The chemical problem at this site on a Fis family transcriptional regulator from Catenovulum is its mixed surface. Hydrophobic and aromatic side chains on helices and strands lie among polar and charged groups, so a binder has to cover the greasy parts without stranding the polar ones away from water.

Target sequence: MNKKQIKKTEKQIIEQLTKVCHLALAQIEGFVWLTHKVNYDQLQSSLIVICVFDTQASASQAQLKQQQITLKDWIVEHLKTVNICLNKPDKQIKLDNEQACEKQHQGNWHARISQL

Starting binder, a nanobody (VHH): QVQLVESGGGLVQAGGSLRLSCAASRRDDDILAMAWFRQAPGKEREFVAKIIIITGYTTYGDSVKGRFTISRDNAEYLVYLQMDSLKPEDTAVYYCAATLHSDYPSGLDGFDYWGQGTQVTVSS

The predicted pose of the binder on its target:
């Protein structure tokens, strides 16, 4: 992709994932933020969305309530509106939590996400 | 590119309060987080506080918990650091920092965009 296409696509991803972030804040207990990582040479296979919970317990509870499926469906649906179809959504959408980052990376999310 | 401008630094007596402000130079929906760091002469740069812009989620360095509060203006890309119960060891240059969404920060602290800093001096 050229630089102009990358900038447009990045803005579209941020806009759509921001809408998902607001849905999750309103409906999923313990959700605190999300971010993404992408290589634009391999957009649909490399795009990873990380949904962050405040605690390990709240992240585990969300999985017991099958809220990871709700997050996946929201992310897939919103990205589809800008012609982004994830190749393997179950592997490309991840749950994480602030407690794990504190224990394993001293709260450094950049270091933690770079291992993905 | 994001340009960050700090303001509100100055001289204050121990036990006093001060409020720092940081403004992004343009409205930029790409900002994921903004933070404050500080550096005293001869010391390494220290994390003070961070806020996730979209959600308002905050984290603090251990040395400032309970005394400092980071906040944002929801309508503007303005971030504040309220500093209460100031001590002489809080004397430093305070830097505003930002990271964007999808950016992979190359810096050790996870932030690629930095302000020029504002001096805070706490006298005994």
């Amino acid at each position: 992709m050229n630089k102009k296409q990358i900038k447009k696509t990045e803005k579209q991803i941020i806009e759509q994932l921001t809408k998902v972030c607001h849905l999750a804040l309103a409906q999923i207990e313990g959700f605190v933020w999300l971010t993404h990582k992408v290589n634009y040479d391999q957009l649909q296979s490399s795009l990873i969305v990380i949904c962050v919970f405040d605690t390990q317990a709240s992240a585990s509870q969300a999985q017991l309530k099958q809220q990871q499926i709700t997050l996946k469906d929201w992310i897939v649906e919103h990205l589809k509106t800008v012609n982004i179809c994830l190749n393997k959504p179950d592997k490309q959408i991840k749950l994480d939590n602030e407690q794990a980052c504190e224990k394993q990376h001293q709260g450094n999310w950049h270091a933690r996400i770079s291992q993905l | 590119q994001v340009q960050l401008v700090e303001s509100g630094g100055g001289l204050v007596q121990a036990g006093g309060s001060l409020r720092l402000s940081c403004a992004a130079s343009r409205r930029d929906d790409d900002i994921l987080a903004m933070a404050w760091f500080r550096q005293a002469p001869g010391k390494e740069r220290e994390f003070v506080a961070k806020i996730i812009i979209i959600t308002g989620y905050t984290t603090y360095g251990d040395s400032v918990k309970g005394r400092f509060t980071i906040s944002r203006d929801n309508a503007e890309y303005l971030v504040y650091l309220q500093m209460d119960s100031l001590k002489p060891e809080d004397t430093a240059v305070y830097y505003c920092a930002a990271t964007l969404h999808s950016d992979y920060p190359s810096g050790l602290d996870g932030f690629d965009y930095w302000g020029q800093g504002t001096q805070v001096t706490v006298s005994s």

Numbering is sequential along each chain and follows no antibody scheme. All structures and binding outcomes here are computed, and none has experimental support.

At the start, the binder's Leu32 (CDR1) and Ile52 (CDR2) rest on target Trp33. The rest of CDR2 reaches target Thr18, His22, Leu25, Val32, Trp33 and Glu98, while CDR3 meets target Ile14 and His110. Each step mutates the best design so far and is compared with it.

## Step 1: CDR2, position 57

Tyr57Arg: keep or toss, binding-wise?

Prediction: Toss; binding worsens sharply. The binder's tyrosine lies against target Val32 and Glu98, but with arginine no reliable pose emerges. A positive charge might seem to suit the glutamate, yet it apparently cannot replace a broad, neutral ring beside the valine.

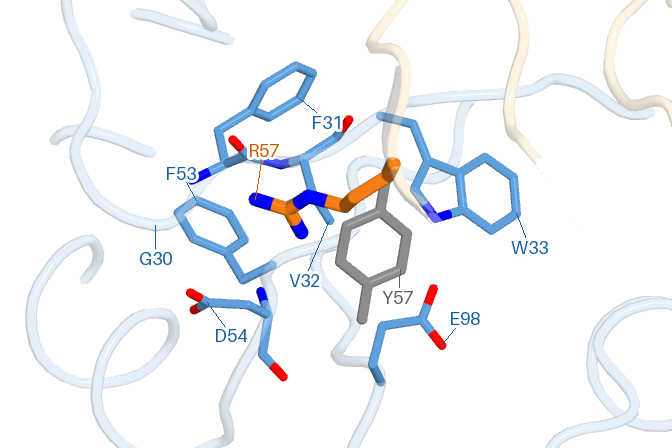
Tyr57Arg laid onto the earlier pose, with the old side chain gray, the new one orange and target residues, including Val32 and Glu98, blue. These views use one predicted model apiece and draw its polar contacts as dashes; the text counts only contacts that most of the models share.

## Step 2: CDR1, position 30

Does Asp30Asn improve binding to the target?

Prediction: No; binding is about the same. The binder's aspartate grazes target Ile14, and asparagine settles against it more fully. Removing the charge seems to matter little, and Asp30 stays.

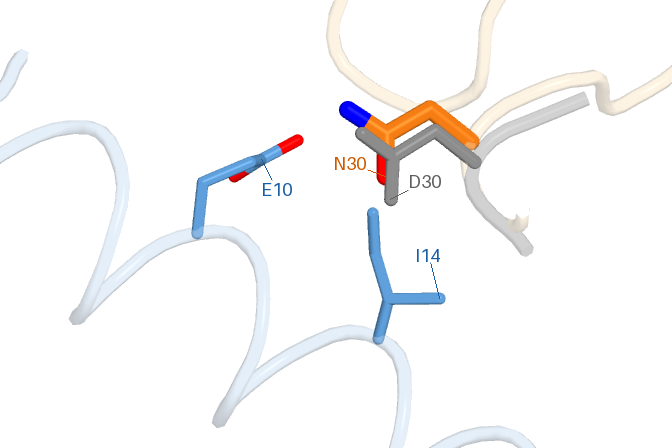
Asp30Asn with target Glu10 and Ile14.

## Step 3: CDR1, position 32

Give a verdict on Leu32Tyr: tighter, looser or the same binding?

Prediction: Much looser. The binder's leucine sits on target Trp33, whereas the tyrosine variant has no dependable docking position. A longer, rigid ring with a polar tip may not fit this space, so Leu32 stays.

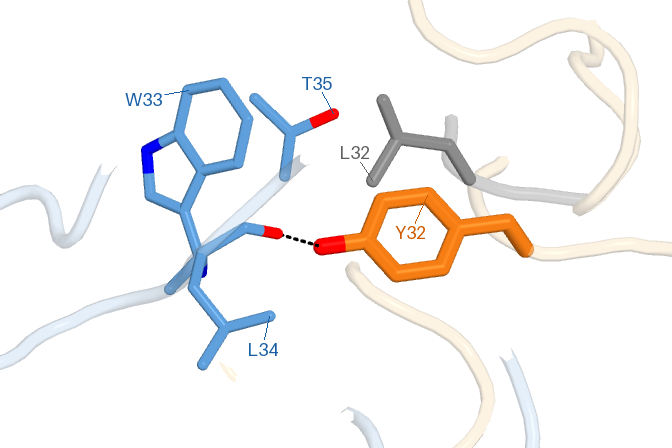
Leu32Tyr with target Trp33, Leu34 and Thr35.

## Step 4: CDR2, position 52

Does Ile52Val weaken binding?

Prediction: Yes, it does. Both side chains contact target Trp33, but valine is a carbon shorter and may cover less of the ring. CDR3 also changes partners: the hydrogen bond from the binder's Pro105 backbone to target His110 gives way to bonds from its Thr99 and Gly110 backbone. The mutation is dropped.

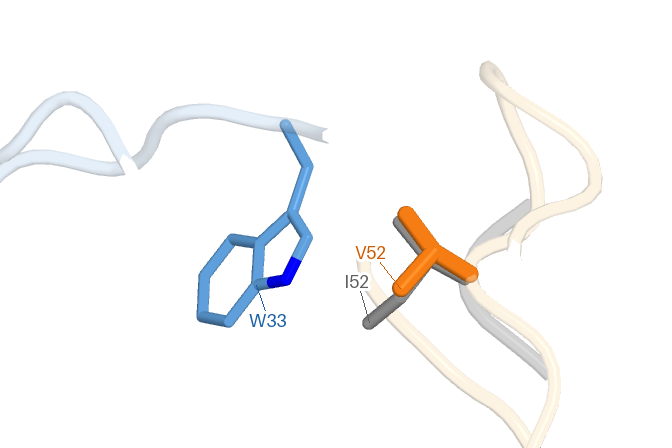
Ile52Val with target Trp33.

## Step 5: CDR2, position 57

Would you expect Tyr57His to help this binder engage the target?

Prediction: No, it should hinder engagement severely. The tyrosine's contacts with target Val32 and Glu98 give way to an uncertain pose. Histidine is aromatic but smaller and more polar; together with the arginine result, this suggests a need for tyrosine's larger nonpolar face. Tyr57 stays.

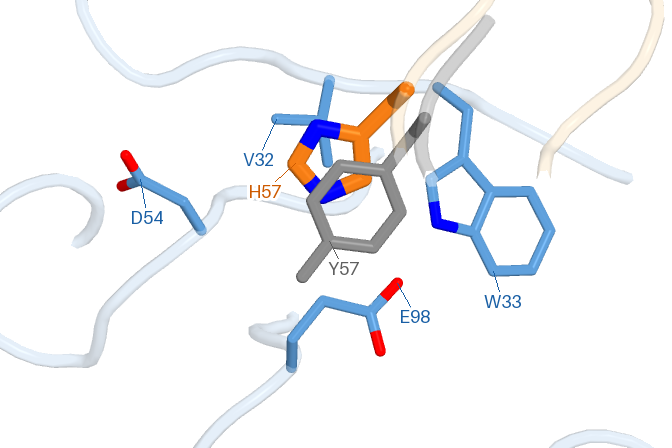
Tyr57His with target Val32, Trp33, Asp54 and Glu98.

## Step 6: CDR3, position 111

What is the effect of Phe111Tyr on binding?

Prediction: Positive. Neither ring makes lasting contact with the target, but a salt bridge appears between binder Lys50 and target Glu98. The added hydroxyl may act indirectly, through the shape of the loop. Tyr111 is carried forward.

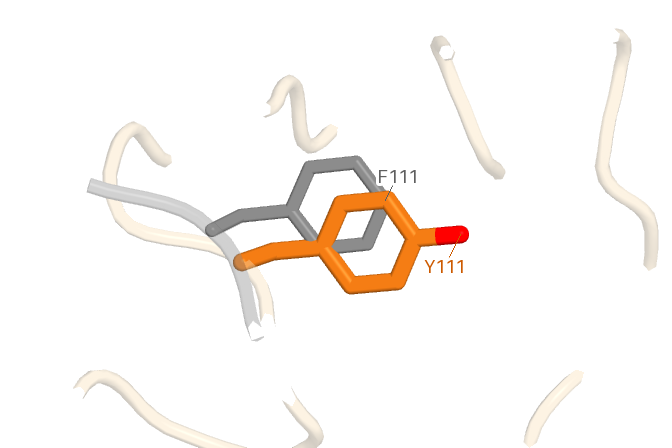
Phe111Tyr, with no target residue close enough to draw.

## Step 7: CDR3, position 102

Ser102Gly: keep or toss?

Prediction: Keep; binding improves. The binder's serine only brushes target Glu10, while glycine also comes lightly against target Thr35, His36 and Lys37. Having no side chain may let the loop bend closer to this strand. Gly102 joins the best design so far.

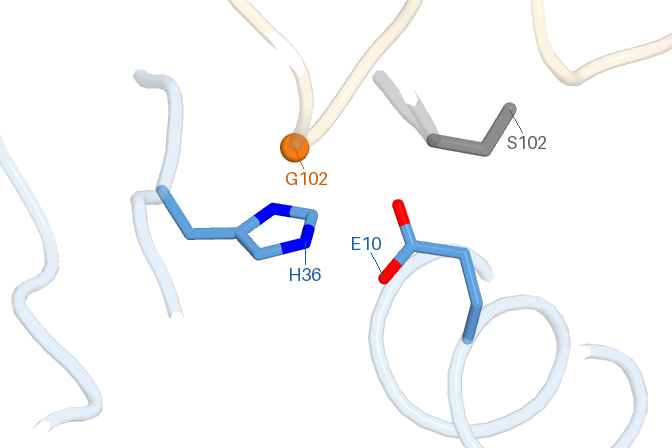
Ser102Gly with target Glu10 and His36, the old binder laid onto the new pose.

## Step 8: CDR2, position 52

Is the Ile52Tyr variant an improvement in binding?

Prediction: No, a large regression. Isoleucine contacts target Trp33; tyrosine adds target Val32 and hydrogen bonds to Trp33 and Glu98, and binder Ile54 gains target Leu25. However, binder Thr55 and Tyr57 come off Trp33, and the salt bridge from binder Lys50 disappears. In this setting the ring seems to make its contacts at its neighbors' expense, and it is not kept.

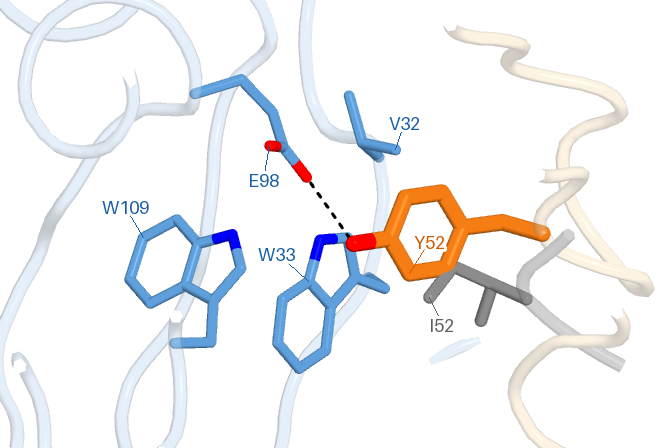
Ile52Tyr with target Val32, Trp33, Glu98 and Trp109.

## Step 9: CDR3, position 101

With His101Trp, is binding tighter, looser or the same?

Prediction: Tighter. The binder's histidine rests on target Ile14 alone. Tryptophan spans target Ile14 and Leu17 on the helix and Leu34, Thr35 and His36 on the strand. Its larger ring system probably buries hydrophobic surface that histidine cannot reach. Trp101 is carried forward.

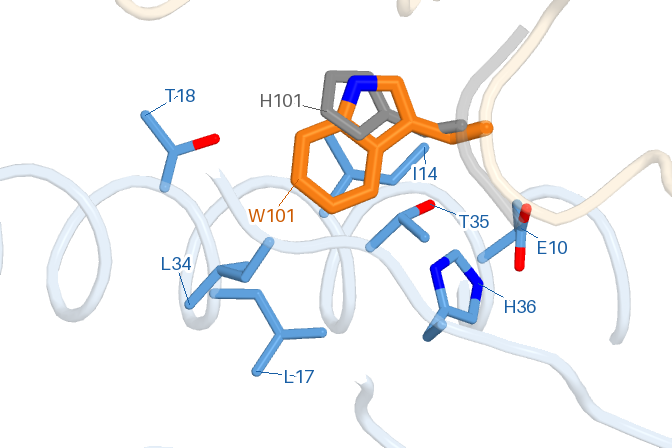
His101Trp with target residues including Ile14, Leu17, Leu34, Thr35 and His36.

## Step 10: Positions 52 and 104

Does Ile52Tyr/Tyr104Ala weaken binding?

Prediction: No, binding looks unaffected. Binder position 52 stays on target Trp33, though binder Thr55 leaves that ring and Lys50 loses its salt bridge. In CDR3, alanine gives up the tyrosine's hydrogen bond to target Thr35 and its packing against Thr35, His110 and Ile113. The contacts do not explain why these losses cost so little. Neither mutation is adopted.

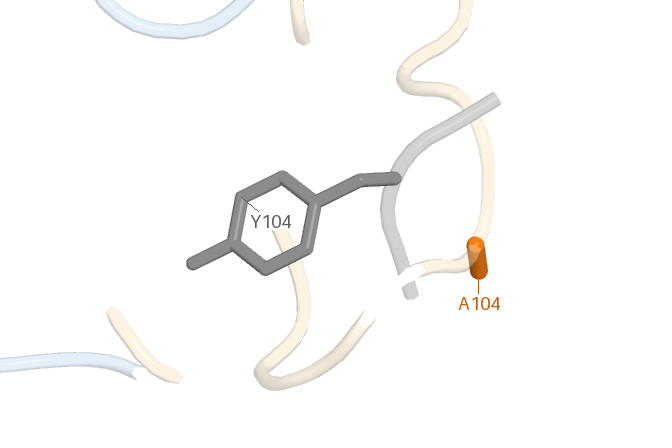
Tyr104Ala, the old binder laid onto the new pose, with no target residue close enough to draw.

## Step 11: CDR2, position 52

Should Ile52Tyr alone help the binder engage, now that it carries Trp101?

Prediction: No, engagement seems unaffected. Tyrosine takes over isoleucine's contact with target Trp33. The binder loses the Lys50 salt bridge, Thr55's contact with Trp33 and Tyr104's hydrogen bond to target Thr35. Only binder Trp101 distinguishes this from step 8, so it may steady the pose enough to accommodate the ring. Ile52 stays for this step.

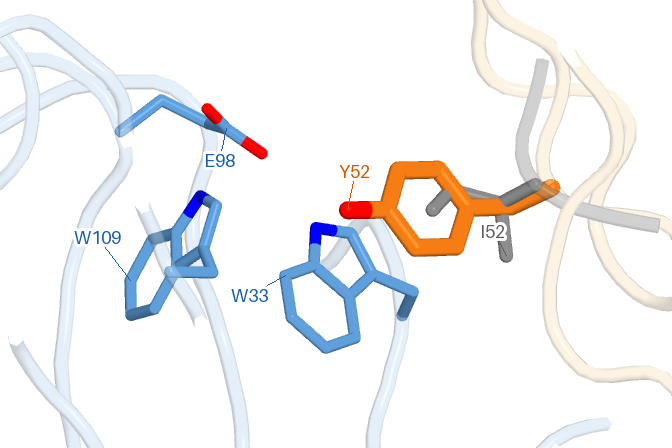
Ile52Tyr with target Trp33, Glu98 and Trp109.

## Step 12: CDR3, position 103

How does Asp103Ser affect binding?

Prediction: Neutral. The binder's aspartate hydrogen bonds through its backbone to target His110, while serine merely skims target Val38. Binder Gly102 gains a backbone-to-backbone bond with target His36, and binder Tyr104 loses its bond to target Thr35. These exchanges may cancel, and Asp103 stays.

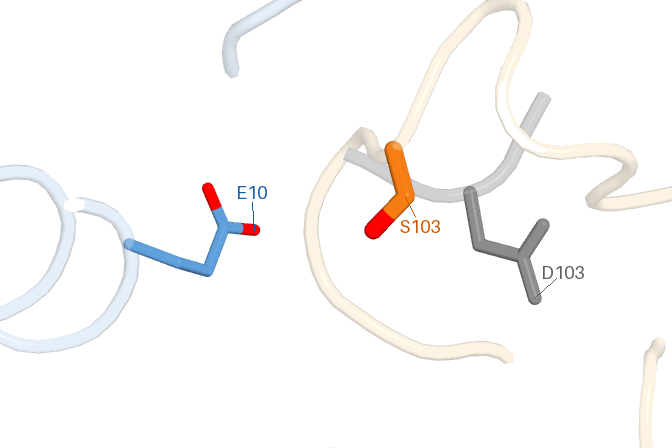
Asp103Ser with target Glu10.

## Step 13: CDR2, position 54

Ile54Val: keep or toss?

Prediction: Either; binding is essentially unchanged. The binder's contact shifts along the target helix from Cys21 to Thr18, and binder Gly102 again pairs with the backbone of target His36. Either branched hydrophobic side chain seems adequate here, and Ile54 is retained.

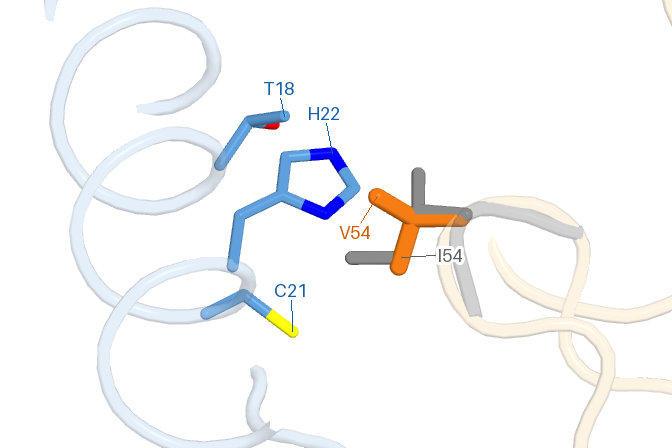
Ile54Val with target Thr18, Cys21 and His22.

## Step 14: CDR3, position 109

Does Asp109Ser represent an improvement in binding?

Prediction: No; binding is neither better nor worse. Aspartate and serine both just graze target Asn108, so the charge probably contributes little. The binder keeps Asp109.

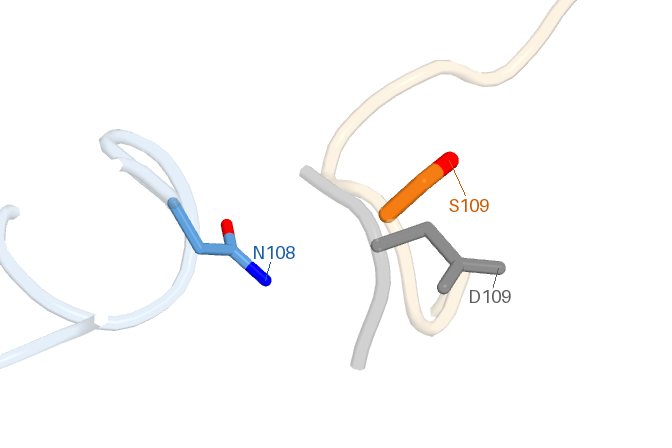
Asp109Ser with target Asn108.

## Step 15: CDR3, position 112

What is the verdict on Asp112Val: tighter, looser or the same?

Prediction: The same. The binder's aspartate has only a glancing contact with target His110, and valine has no persistent partner. There seems little to lose or bury here, so Asp112 stays.

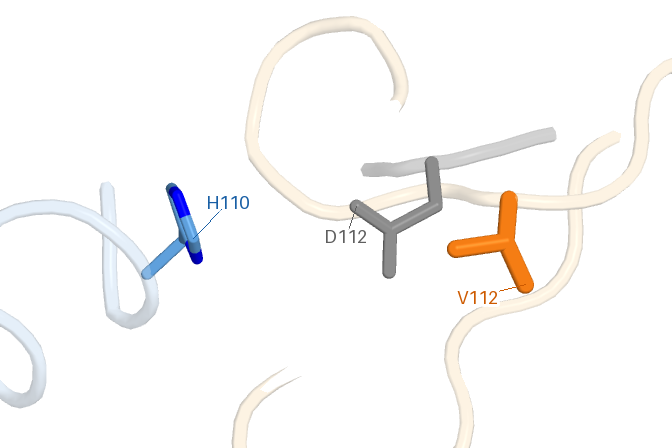
Asp112Val with target His110.

## Step 16: CDR2, position 55

Does Thr55Trp weaken binding?

Prediction: Yes, greatly. The binder's threonine nestles against target Leu25 and Trp33 and hydrogen bonds to the backbone of target Val32. Tryptophan keeps the packing and adds target Cys21, but loses the bond. Binder Ile54 also leaves Cys21, and binder Trp101 leaves target Leu17. The bulk likely pushes other residues out of place, and the mutation is dropped.

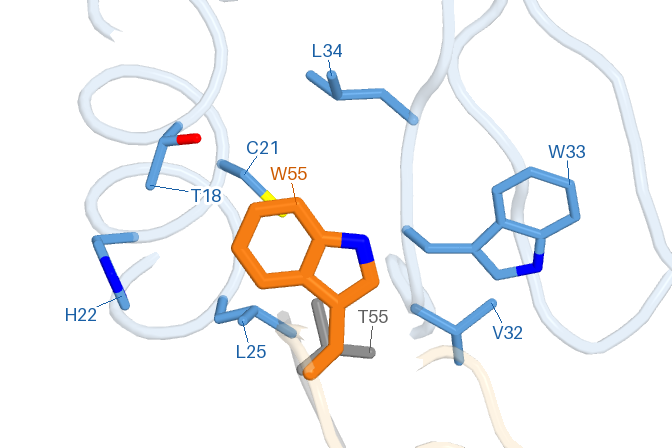
Thr55Trp with target residues including Cys21, Leu25, Val32 and Trp33.

## Step 17: Positions 52 and 106

Would you expect Ile52Tyr/Ser106Gly to help this binder engage the target?

Prediction: Yes, it should help. Binder Tyr52 sits on target Trp33, with the same losses as in step 11. The binder's Ser106 has no stable contact, whereas glycine edges up to target Asn108, Trp109 and His110. Next door, binder Pro105 gains backbone-to-backbone hydrogen bonds with Trp109 and His110.

Since Ile52Tyr alone is neutral on this background, glycine's flexibility is the likely source of the gain, though it may depend on the tyrosine. Both mutations are carried forward.

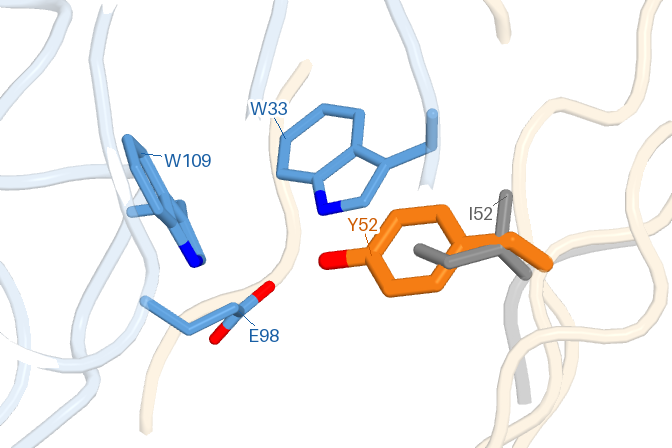
Ile52Tyr with target Trp33, Glu98 and Trp109.

## Step 18: CDR3, positions 104 and 107

What is the effect of Tyr104Ser/Gly107Thr on binding?

Prediction: Neutral. The binder's tyrosine lies against target Thr35, Trp109, His110 and Ile113 and hydrogen bonds to the His36 backbone. Serine gives up the strand but still meets Trp109 and Ile113, bonding to the Trp109 backbone and, through its own backbone, to His110.

Binder position 107 goes from brushing target Asn108 to packing and hydrogen bonding with it, and binder Asp103 gains a bond to His110. New polar contacts may offset the lost ring. The pair is not adopted.

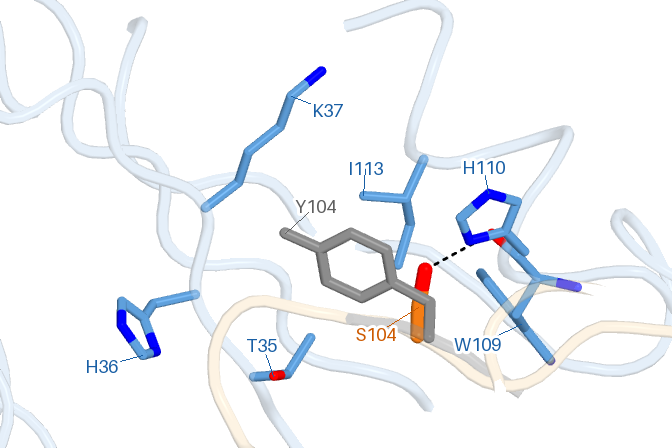
Tyr104Ser with target residues including Thr35, His36, Trp109, His110 and Ile113.

## Step 19: CDR1, position 30

Asp30Trp: keep or toss?

Prediction: Either; binding is about the same. Tryptophan keeps the aspartate's contact with target Ile14 and adds target Lys11, while binder Tyr57 slips off target Trp33. As with asparagine, this position seems tolerant but unrewarding, and Asp30 stays.

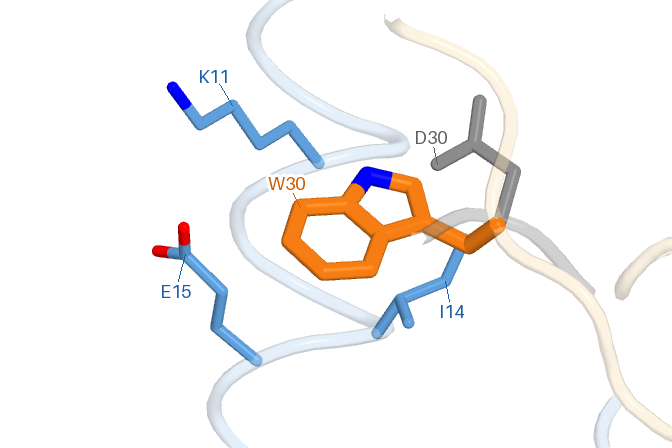
Asp30Trp with target Lys11, Ile14 and Glu15.

## The resulting design

The best design overall comes from step 17 and carries Ile52Tyr/His101Trp/Ser102Gly/Ser106Gly/Phe111Tyr. It is predicted to bind far better than the starting nanobody, with a confidently modelled interface.

Final sequence: QVQLVESGGGLVQAGGSLRLSCAASRRDDDILAMAWFRQAPGKEREFVAKIYIITGYTTYGDSVKGRFTISRDNAEYLVYLQMDSLKPEDTAVYYCAATLWGDYPGGLDGYDYWGQGTQVTVSS

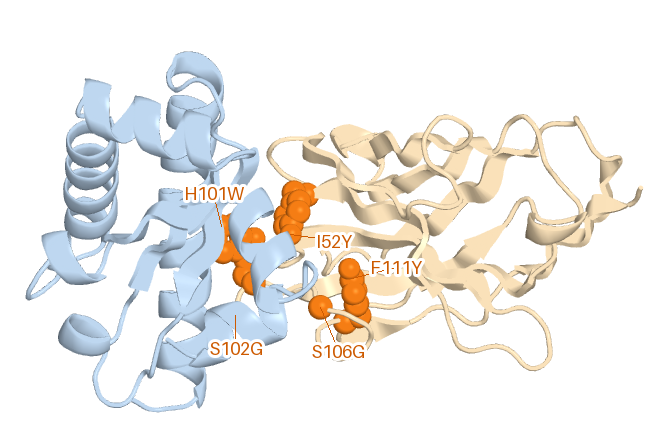
The final complex, target pale blue and binder pale orange, with side chains that differ from the start as orange spheres.

## What this target wants

Around target Val32 and Trp33, the predictions favor a closely fitted cluster: leucine at binder position 32, tyrosine at 57, and a small threonine at 55 that bonds to the target backbone. Position 52 does better with isoleucine than valine and accepts tyrosine in designs carrying Trp101. Either isoleucine or valine at binder position 54 serves on the nearby helix.

In CDR3, they favor tryptophan at 101, bridging the target's Ile14 and Leu17 to its Leu34–His36 strand. They also favor glycine at 102 and, alongside Tyr52, at 106, where it may let Pro105 pair with the backbone of target Trp109 and His110. Tyrosine at binder position 111 appears to help indirectly. Binder Tyr104 makes broad contact but proves replaceable in the pairs tried, and the mutations at 30, 103, 109 and 112 make little predicted difference.

The predictions argue against Tyr32, Trp55, and arginine or histidine at 57 in the binder, and more generally against added bulk that gains contacts by displacing existing ones.